The starting design is a nanobody with no well-defined predicted position on its target, the bacterial co-chaperonin GroES. Every structure and effect described here is computed, and none has been confirmed by experiment.

The target sequence is: MATATKSDSTTNLKLKPLADRVVCQRDEAEETTAGGIVLPDSAKEKVNRARVIAVGPGKRDDNGTVHPLSVRPGDHVLLNKYGGDEFEVDALKYTIVKESDILAVIEN

The starting nanobody is: QVQLVETGGGLVQPGGSLRLSCTASGFTLKFWPMTWYRQAPGKQRELVAVISYSGKETNYTDSVRGRFTISRDNTKNMVYLQMNSLKPEDTAVYYCNVTLSGSWGQGTQVTVSS

Modelled complex:
């Protein structure tokens, strides 16, 4: 995916996800074992861990009550393997997902 | 409403070096992708460098590639811009930014002149 031009709005882009959407940045894939052995391509699975960058305000119900998301910016999460849409800003990759594609918050 | 603090600017001769630093009061930067921008007088603010939250992915605008290096030290809650081989064209106010959040620092002035 091509990035926007340097004079484009993406240089100063501010993204606010709508409703129950969440912008994440996935962790980098592991390429070697602890001993430095390069993992074969069949062992390099899609990384389903990500850092939450921005969250939407939540869904509004029929009574007008907004139900905030269960995740907050800065959380480390497990994502649905096939969920979300990827995009790039300034050559960094991000994923926008629905809250339902977030399976768990990783706690240390 | 993150308040970012840039430091390390100053007056330097062409060919010199400066190291800019970025942090925030009461806010941990280590979980966030970060961007450096600059704005010269009378010009639009422009991208300089970006870094992923982990620090493993970086990118630069062409005019600084090979001369500037963005990095982070998450144990010190710092993001840096090492600027080498400075040119008069690099004169600007430099800002750090939490990527996609619209949060801006106060900026630090870099002036390159003989």
């Amino acid at each position: 995916m091509a990035t926007a031009t340097k004079s484009d709005s993406t240089t100063n882009l501010k993204l606010k996800p709508l409703a129950d959407r969440v912008v994440c940045q996935r962790d980098e894939a592991e390429e070697t074992t602890a001993g430095g052995i390069v993992l074969p391509d069949s062992a390099k699975e899609k990384v389903n861990r990500a850092r939450v960058i921005a969250v939407g305000p939540g869904k509004r119900d029929d009574n007008g009550t907004v139900h905030p998301l269960s995740v907050r910016p800065g959380d480390h999460v497990l994502l649905n393997k096939y969920g979300g849409d990827e995009f790039e800003v300034d050559a960094l990759k991000y994923t926008i997902v629905k809250e339902s594609d977030i399976l768990a918050v990783i706690e240390n | 409403q993150v308040q970012l603090v840039e430091t390390g600017g100053g007056l330097v001769q062409p060919g010199g070096s400066l190291r800019l630093s970025c942090t925030a009061s009461g806010f941990t930067l280590k979980f966030w992708p970060m961007t450096w921008y600059r704005q010269a007088p009378g010009k639009q603010r422009e991208l300089v460098a970006v870094i992923s939250y982990s620090g493993k992915e970086t990118n630069y605008t062409d005019s600084v590639r090979g001369r500037f290096t963005i990095s982070r030290d998450n144990t010190k809650n710092m993001v840096y811009l090492q600027m080498n081989s400075l040119k008069p064209e690099d004169t600007a106010v430099y800002y750090c930014n939490v990527t996609l959040s619209g949060s801006w620092g106060q900026g630090t002035q870099v002036t390159v002149s003989s």

Residues are numbered sequentially along each chain, not by an antibody scheme. All mutations are in the binder, and each variant is made from and compared with the template, the best design so far.

## Positions 32, 53 and 102

Is W32F+Y53H+G102Y predicted to weaken or strengthen binding to the target? It strengthens it, and the variant becomes the template.

A defined pose appears, with all three binder loops taking part. In CDR1, F32 rests on target I53, P73 and G74, a nonpolar patch suited to a phenyl ring. In CDR2, H53 hydrogen-bonds to target Q25 and D27 and lies against target R51. In CDR3, Y102 supplies a ring where glycine had no side chain, meeting target K14. The mutations arrive together, so they share the credit.

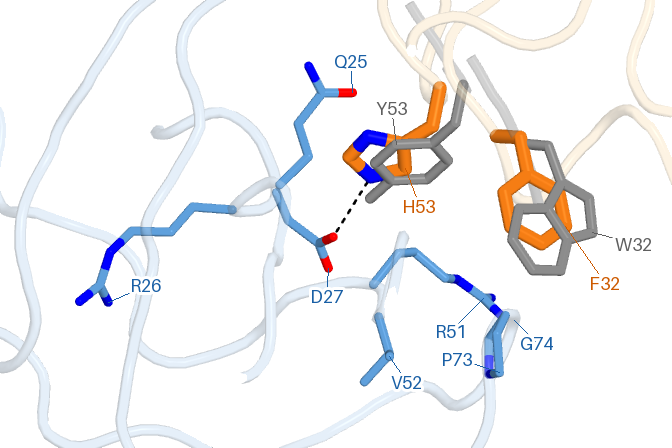
Y53H and W32F are shown with old side chains in gray, new ones in orange, and target residues, including Q25, D27, R51, P73 and G74, in blue. Dashes in these pictures mark polar contacts in a single prediction; the text follows the consensus of the predictions, so the two can differ.

## Positions 51 and 103

In what direction, if any, would I51K+S103A move predicted binding? It stays about where it is, and the template is unchanged.

Position 51 in CDR2 only grazes target L92, whether it holds isoleucine or lysine. Position 103 in CDR3 has no lasting contact as serine or alanine. Binder P33 loses touch with target Q25, but both mutations seem too peripheral to matter much.

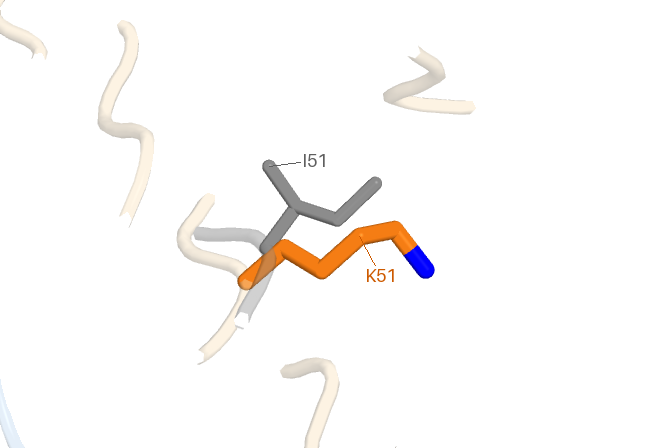
I51K is shown with the old binder laid onto the new pose, and no target residue is close enough to be drawn.

## Positions 56 and 100

Would K56R+L100Q make a stronger or a weaker candidate for binding? Weaker, the prediction suggests, so the template stays.

In the template, binder K56 lies against target E28, and binder L100 against target V89 and Y94. The variant has no reliable pose. Arginine preserves the charge at 56, so the likelier culprit is glutamine, whose polar amide is a poor partner for a hydrophobic surface.

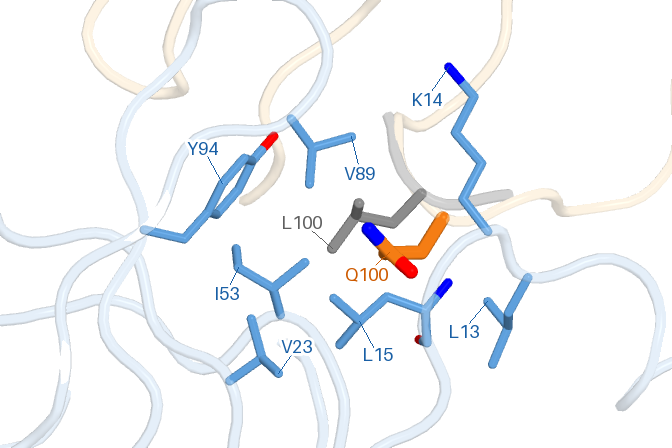
L100Q is shown with the variant laid onto the earlier design's pose, near target L15, V23, I53, V89 and Y94.

## Positions 52 and 100

Is S52R+L100F expected to increase affinity for the target? Yes, an increase is expected, and this is the new template.

Binder S52 offered a hydrogen bond to target E28. R52 forms a salt bridge with it, hydrogen-bonds to the backbone of target R26, and touches target Q25 and L92. F100 keeps leucine's partners and also reaches target L15, V23, I53 and F87, apparently filling a hydrophobic pocket more completely.

The pose shifts: binder H53 gives up its hydrogen bonds to target Q25, while binder Y102 gains one to the backbone of target L15.

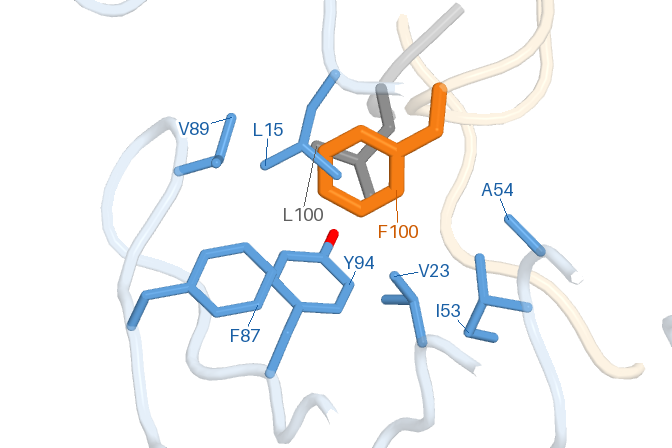
L100F is shown among target L15, V23, I53, A54, F87, V89 and Y94.

## Positions 31 and 57

Does F31P+E57Y weaken or strengthen modelled binding? It strengthens it, and both mutations are carried forward.

Binder E57 touched target L92. Y57 instead leans on target E28 and hydrogen-bonds to target E31 and K44. Replacing a negative charge with a hydrogen-bond donor plausibly suits this acidic loop. Binder P31 keeps phenylalanine's contact with target G74 but lets go of target R51, so any benefit there is not evident from its contacts.

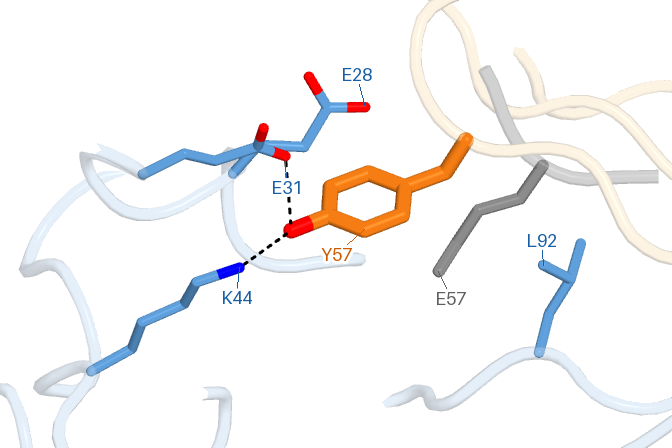
E57Y is shown near target E28, E31, K44 and L92.

## Positions 98 and 100

Which way, if at all, would V98Y+F100H move predicted binding? Downward, so neither mutation is kept.

Binder V98 only brushed target N12, and Y98 finds no steady partner. H100 touches target L13, L15 and I53, but loses phenylalanine's contacts with target V23, F87, V89 and Y94. A smaller, more polar ring probably fits this greasy pocket less well.

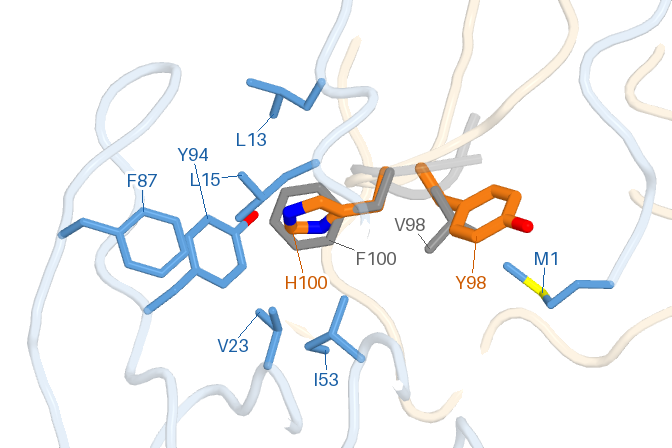
F100H and V98Y are shown with target L13, L15, V23, I53, F87 and Y94.

## Positions 52, 101 and 102

Would R52D+S101F+Y102R be a stronger or a weaker candidate binder? Much weaker, by prediction, and the template stands.

Binder D52 puts a negative charge beside target E28, where arginine made a salt bridge, and binder S54 loses its hydrogen bond to that glutamate. Binder R102 trades tyrosine's packing on target K14 for a positive charge near target K16. Position 101 makes no stable contact before or after. Repulsion at both ends of the interface is the likely explanation.

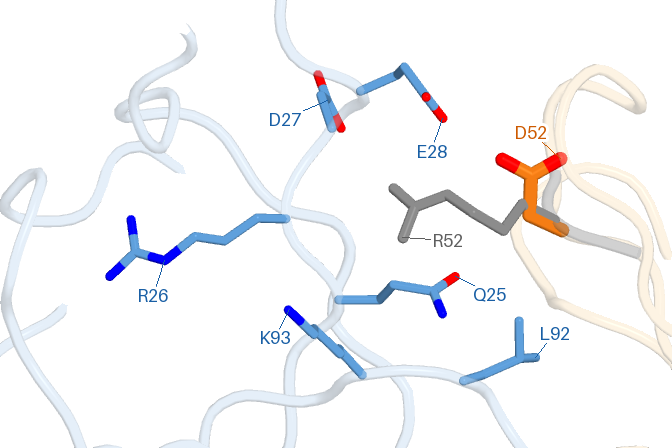
R52D is shown near target Q25, R26, D27, E28 and L92.

## Positions 54 and 100

Is S54F+F100V expected to raise affinity? No, a large decrease is expected, and the template is retained.

The prediction no longer settles on a pose. Phenylalanine cannot reproduce the side-chain hydrogen bonding that serine offers at binder position 54, next to target E28. Valine at 100 is hydrophobic, but probably too short to span the pocket from target L15 to Y94. Either change could be responsible.

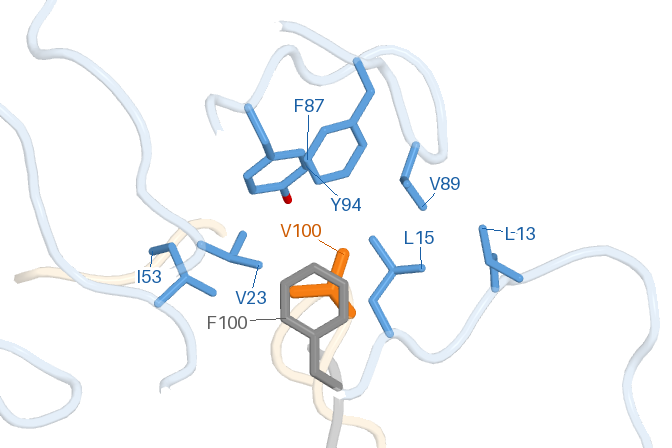
F100V is shown among target L15, V23, I53, F87, V89 and Y94.

## Positions 57 and 100

Is Y57K+F100G predicted to weaken or strengthen binding? It weakens it sharply, and the variant is set aside.

Lysine might seem a good match for target E28 and E31, which binder Y57 contacts. But glycine removes the whole side chain from the hydrophobic pocket, and no dependable pose remains. With that probable anchor gone, the variant says little about lysine itself.

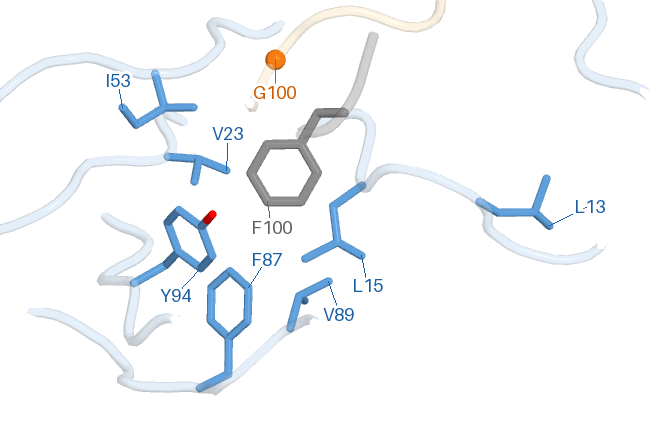
F100G is shown with target L15, V23, I53, F87, V89 and Y94.

## Positions 32, 52 and 101

In what direction, if any, would F32M+R52E+S101D move computed binding? Downward, so the template does not change.

Binder M32 keeps phenylalanine's partners and adds target R51, while position 101 still has no steady contact. Binder E52, like aspartate earlier, replaces the salt bridge with a like charge beside target E28, the most plausible cause. The pose also shifts, bringing binder K30 near the similarly positive target R51 and breaking the hydrogen bond from binder Y37 to target D90.

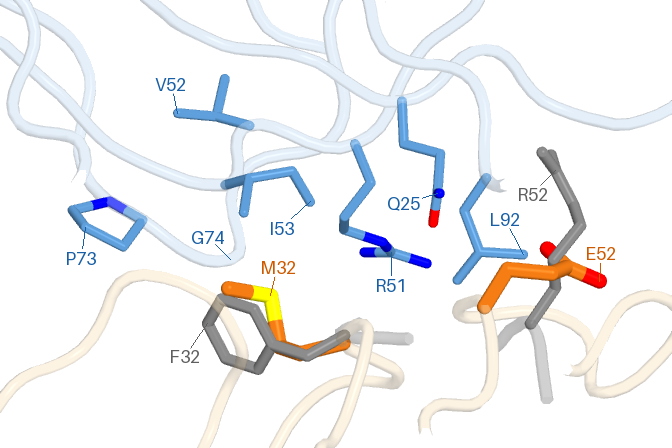
R52E and F32M are shown with target Q25, R51, I53, P73, G74 and L92.

## Positions 32 and 57

Would F32V+Y57N give a stronger or a weaker candidate? A far weaker one is predicted, and it is not kept.

Both aromatic rings give way to short side chains, and the pose becomes uncertain even with binder F100 present. Valine may fail to cover target I53, P73 and G74 as phenylalanine and methionine do. Asparagine can hydrogen-bond, but may lack tyrosine's reach toward target E31 and K44.

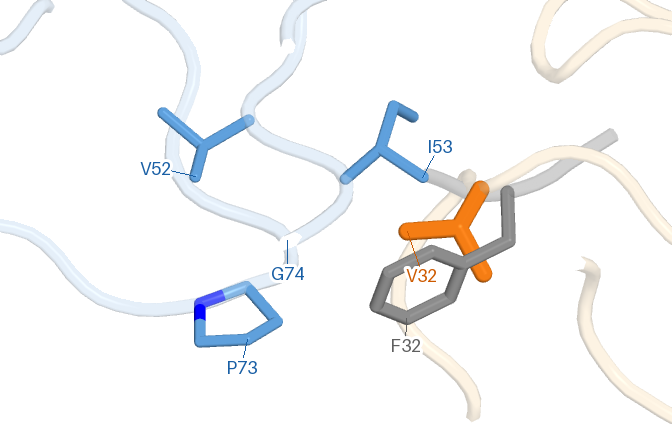
F32V is shown beside target V52, I53, P73 and G74.

## Positions 50, 59 and 100

Is V50E+N59G+F100R expected to increase affinity? No, a steep drop is expected, and the template holds.

No clear pose survives, so the clues lie in the template. In CDR2, V50 sits against target D90 and L92, where glutamate could meet a like charge, and N59 only skims target A91. Arginine at binder position 100 would bring a charge to the hydrophobic pocket. The two charged substitutions are the main suspects.

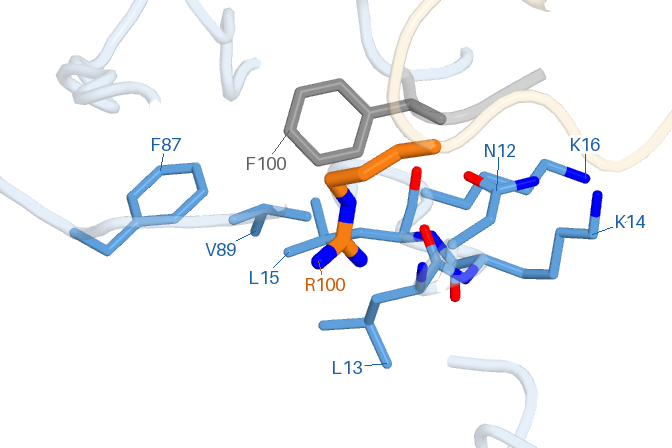
F100R is shown with the variant laid onto the earlier design's pose, near target K14, L15, K16, F87 and V89.

## Positions 30 and 99

Does K30S+T99P weaken or strengthen predicted binding? It strengthens it greatly, and the variant becomes the template.

The contacts do not explain a gain this large. Position 30 in CDR1 has no steady partner either way. Binder T99 lay against target V89 and Y94 and hydrogen-bonded to the latter, whereas P99 only brushes target I53, L92 and Y94. Binder Y102 does gain packing against target L15. Proline may hold CDR3 in a useful shape, or removing the lysine may help near target R51, but both ideas are conjecture.

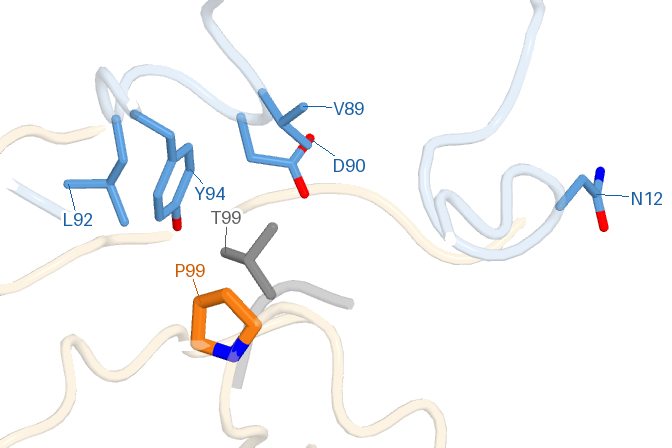
T99P is shown with target N12, V89, D90, L92 and Y94.

## Positions 31, 50 and 102

Which way, if at all, would P31K+V50L+Y102F move modelled binding? Steeply downward, so the template is kept.

Binder positions 31 and 50 keep their respective partners, target G74 and L92. Binder F102 still touches target K14 and now meets K16, but loses both tyrosine's packing on target L15 and the hydrogen bond to its backbone. This suggests that the hydroxyl matters, although losing proline's rigidity or adding bulk at 50 could also contribute.

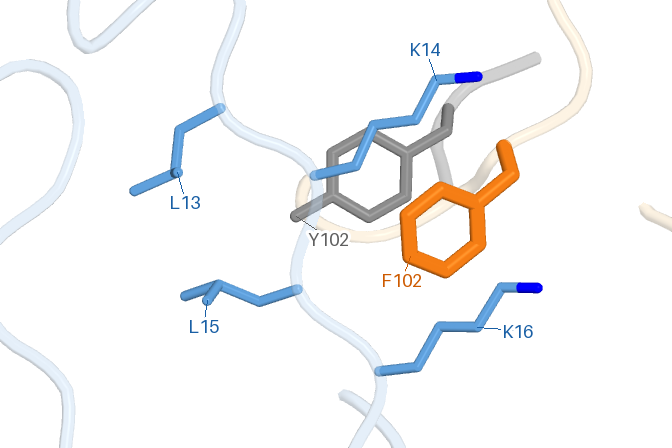
Y102F is shown beside target L13, K14, L15 and K16.

## Positions 32 and 100

Would F32W+F100G be a stronger or a weaker candidate for binding? Far weaker, the prediction indicates, and both mutations are dropped.

As with the earlier glycine at 100, the binder has no convincing pose, probably because the pocket around target V23, F87 and Y94 is left empty. Tryptophan may also be too bulky for the patch at target P73 and G74. It was present in the starting design, which also lacked a pose, but is never tested alone.

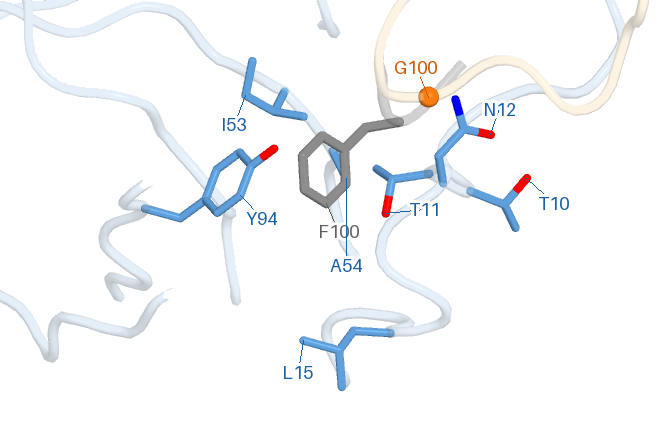
F100G is shown with target N12, L15, I53, A54 and Y94.

## Positions 50 and 100

Is V50P+F100L expected to improve affinity? No, a decrease is expected, and the template remains.

Binder P50 touches target L92 just as valine does. L100 returns to its earlier partners, target V89 and Y94, giving up target L15, V23, I53, A54 and F87. Binder Y102 also loses its hold on target L15. Leucine seems able to support a pose while filling only part of the pocket.

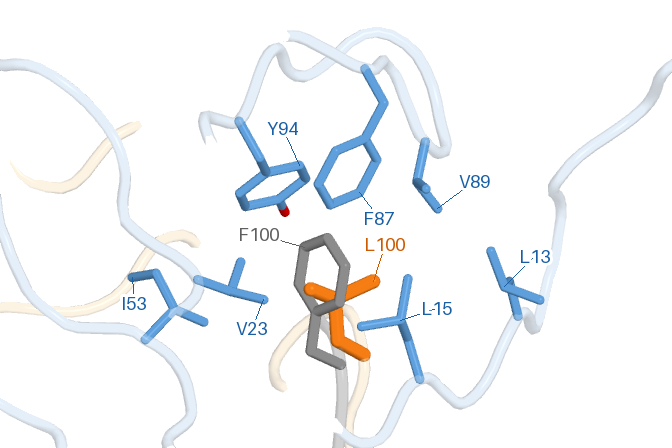
F100L is shown among target L15, V23, I53, F87, V89 and Y94.

## Positions 99 and 102

Is P99V+Y102E predicted to weaken or strengthen binding? It weakens it, and the template is unchanged.

Binder V99 rests on target Y94, which proline only grazed, and binder E102 forms a salt bridge with target K16. Both look attractive, but tyrosine's contacts with target K14 and L15, including the backbone hydrogen bond, are gone, as is proline's constraint on the loop. An added salt bridge apparently does not repay those losses.

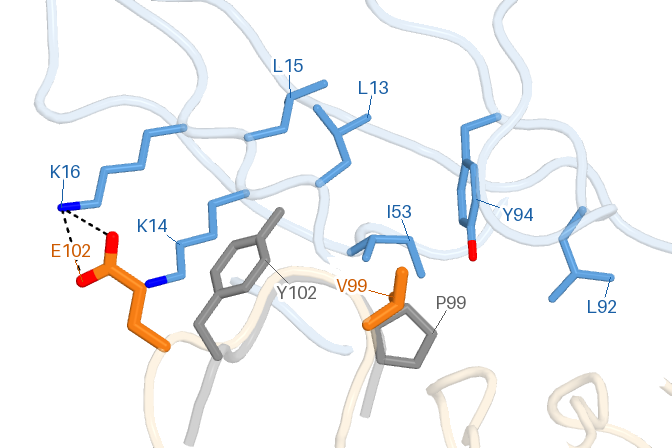
Y102E and P99V are shown with target K14, L15, K16, I53, L92 and Y94.

## What the predictions favor

The best design overall carries K30S+F31P+W32F+S52R+Y53H+E57Y+T99P+L100F+G102Y. It has a well-defined modelled interface and is predicted to bind far better than the starting nanobody.

Its sequence is: QVQLVETGGGLVQPGGSLRLSCTASGFTLSPFPMTWYRQAPGKQRELVAVIRHSGKYTNYTDSVRGRFTISRDNTKNMVYLQMNSLKPEDTAVYYCNVPFSYSWGQGTQVTVSS

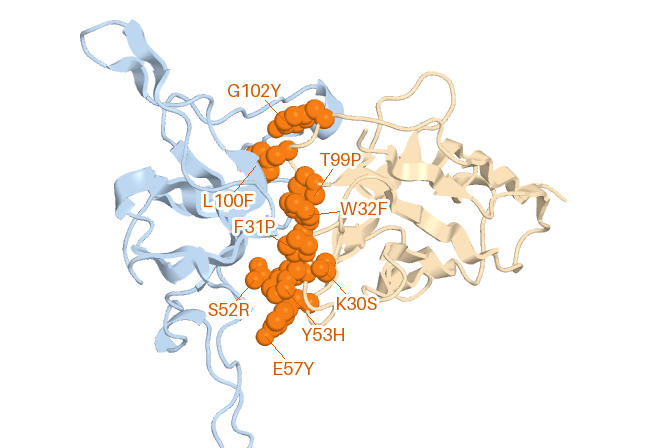
The whole final complex is shown with the target in pale blue, the binder in pale orange, and side chains that differ from the start as orange spheres.

Since mutations always come in groups, preferences at single positions are inferences. The clearest is for phenylalanine at binder position 100, in the pocket formed by target L15, V23, I53, A54, F87 and Y94. Nearby, the predictions favor tyrosine at 102, reaching the backbone of target L15, and proline at 99, which arrives with serine at 30. In CDR1, they favor P31 and F32 over the nonpolar patch around target G74.

The target's acidic loop appears to want a positive charge and hydrogen-bond donors: binder R52 and S54 for target E28, and binder Y57 for target E31. Supporting contacts come from binder H53 against target R51, binder P33 and V50 against target L92, and the framework, where Y37 and L47 meet target D90 and Q44 meets target S9.

The predictions argue against small, polar or charged residues at binder position 100, acids at 52, short replacements for the rings at 32 and 57, and giving up the tyrosine at 102, even for a salt bridge.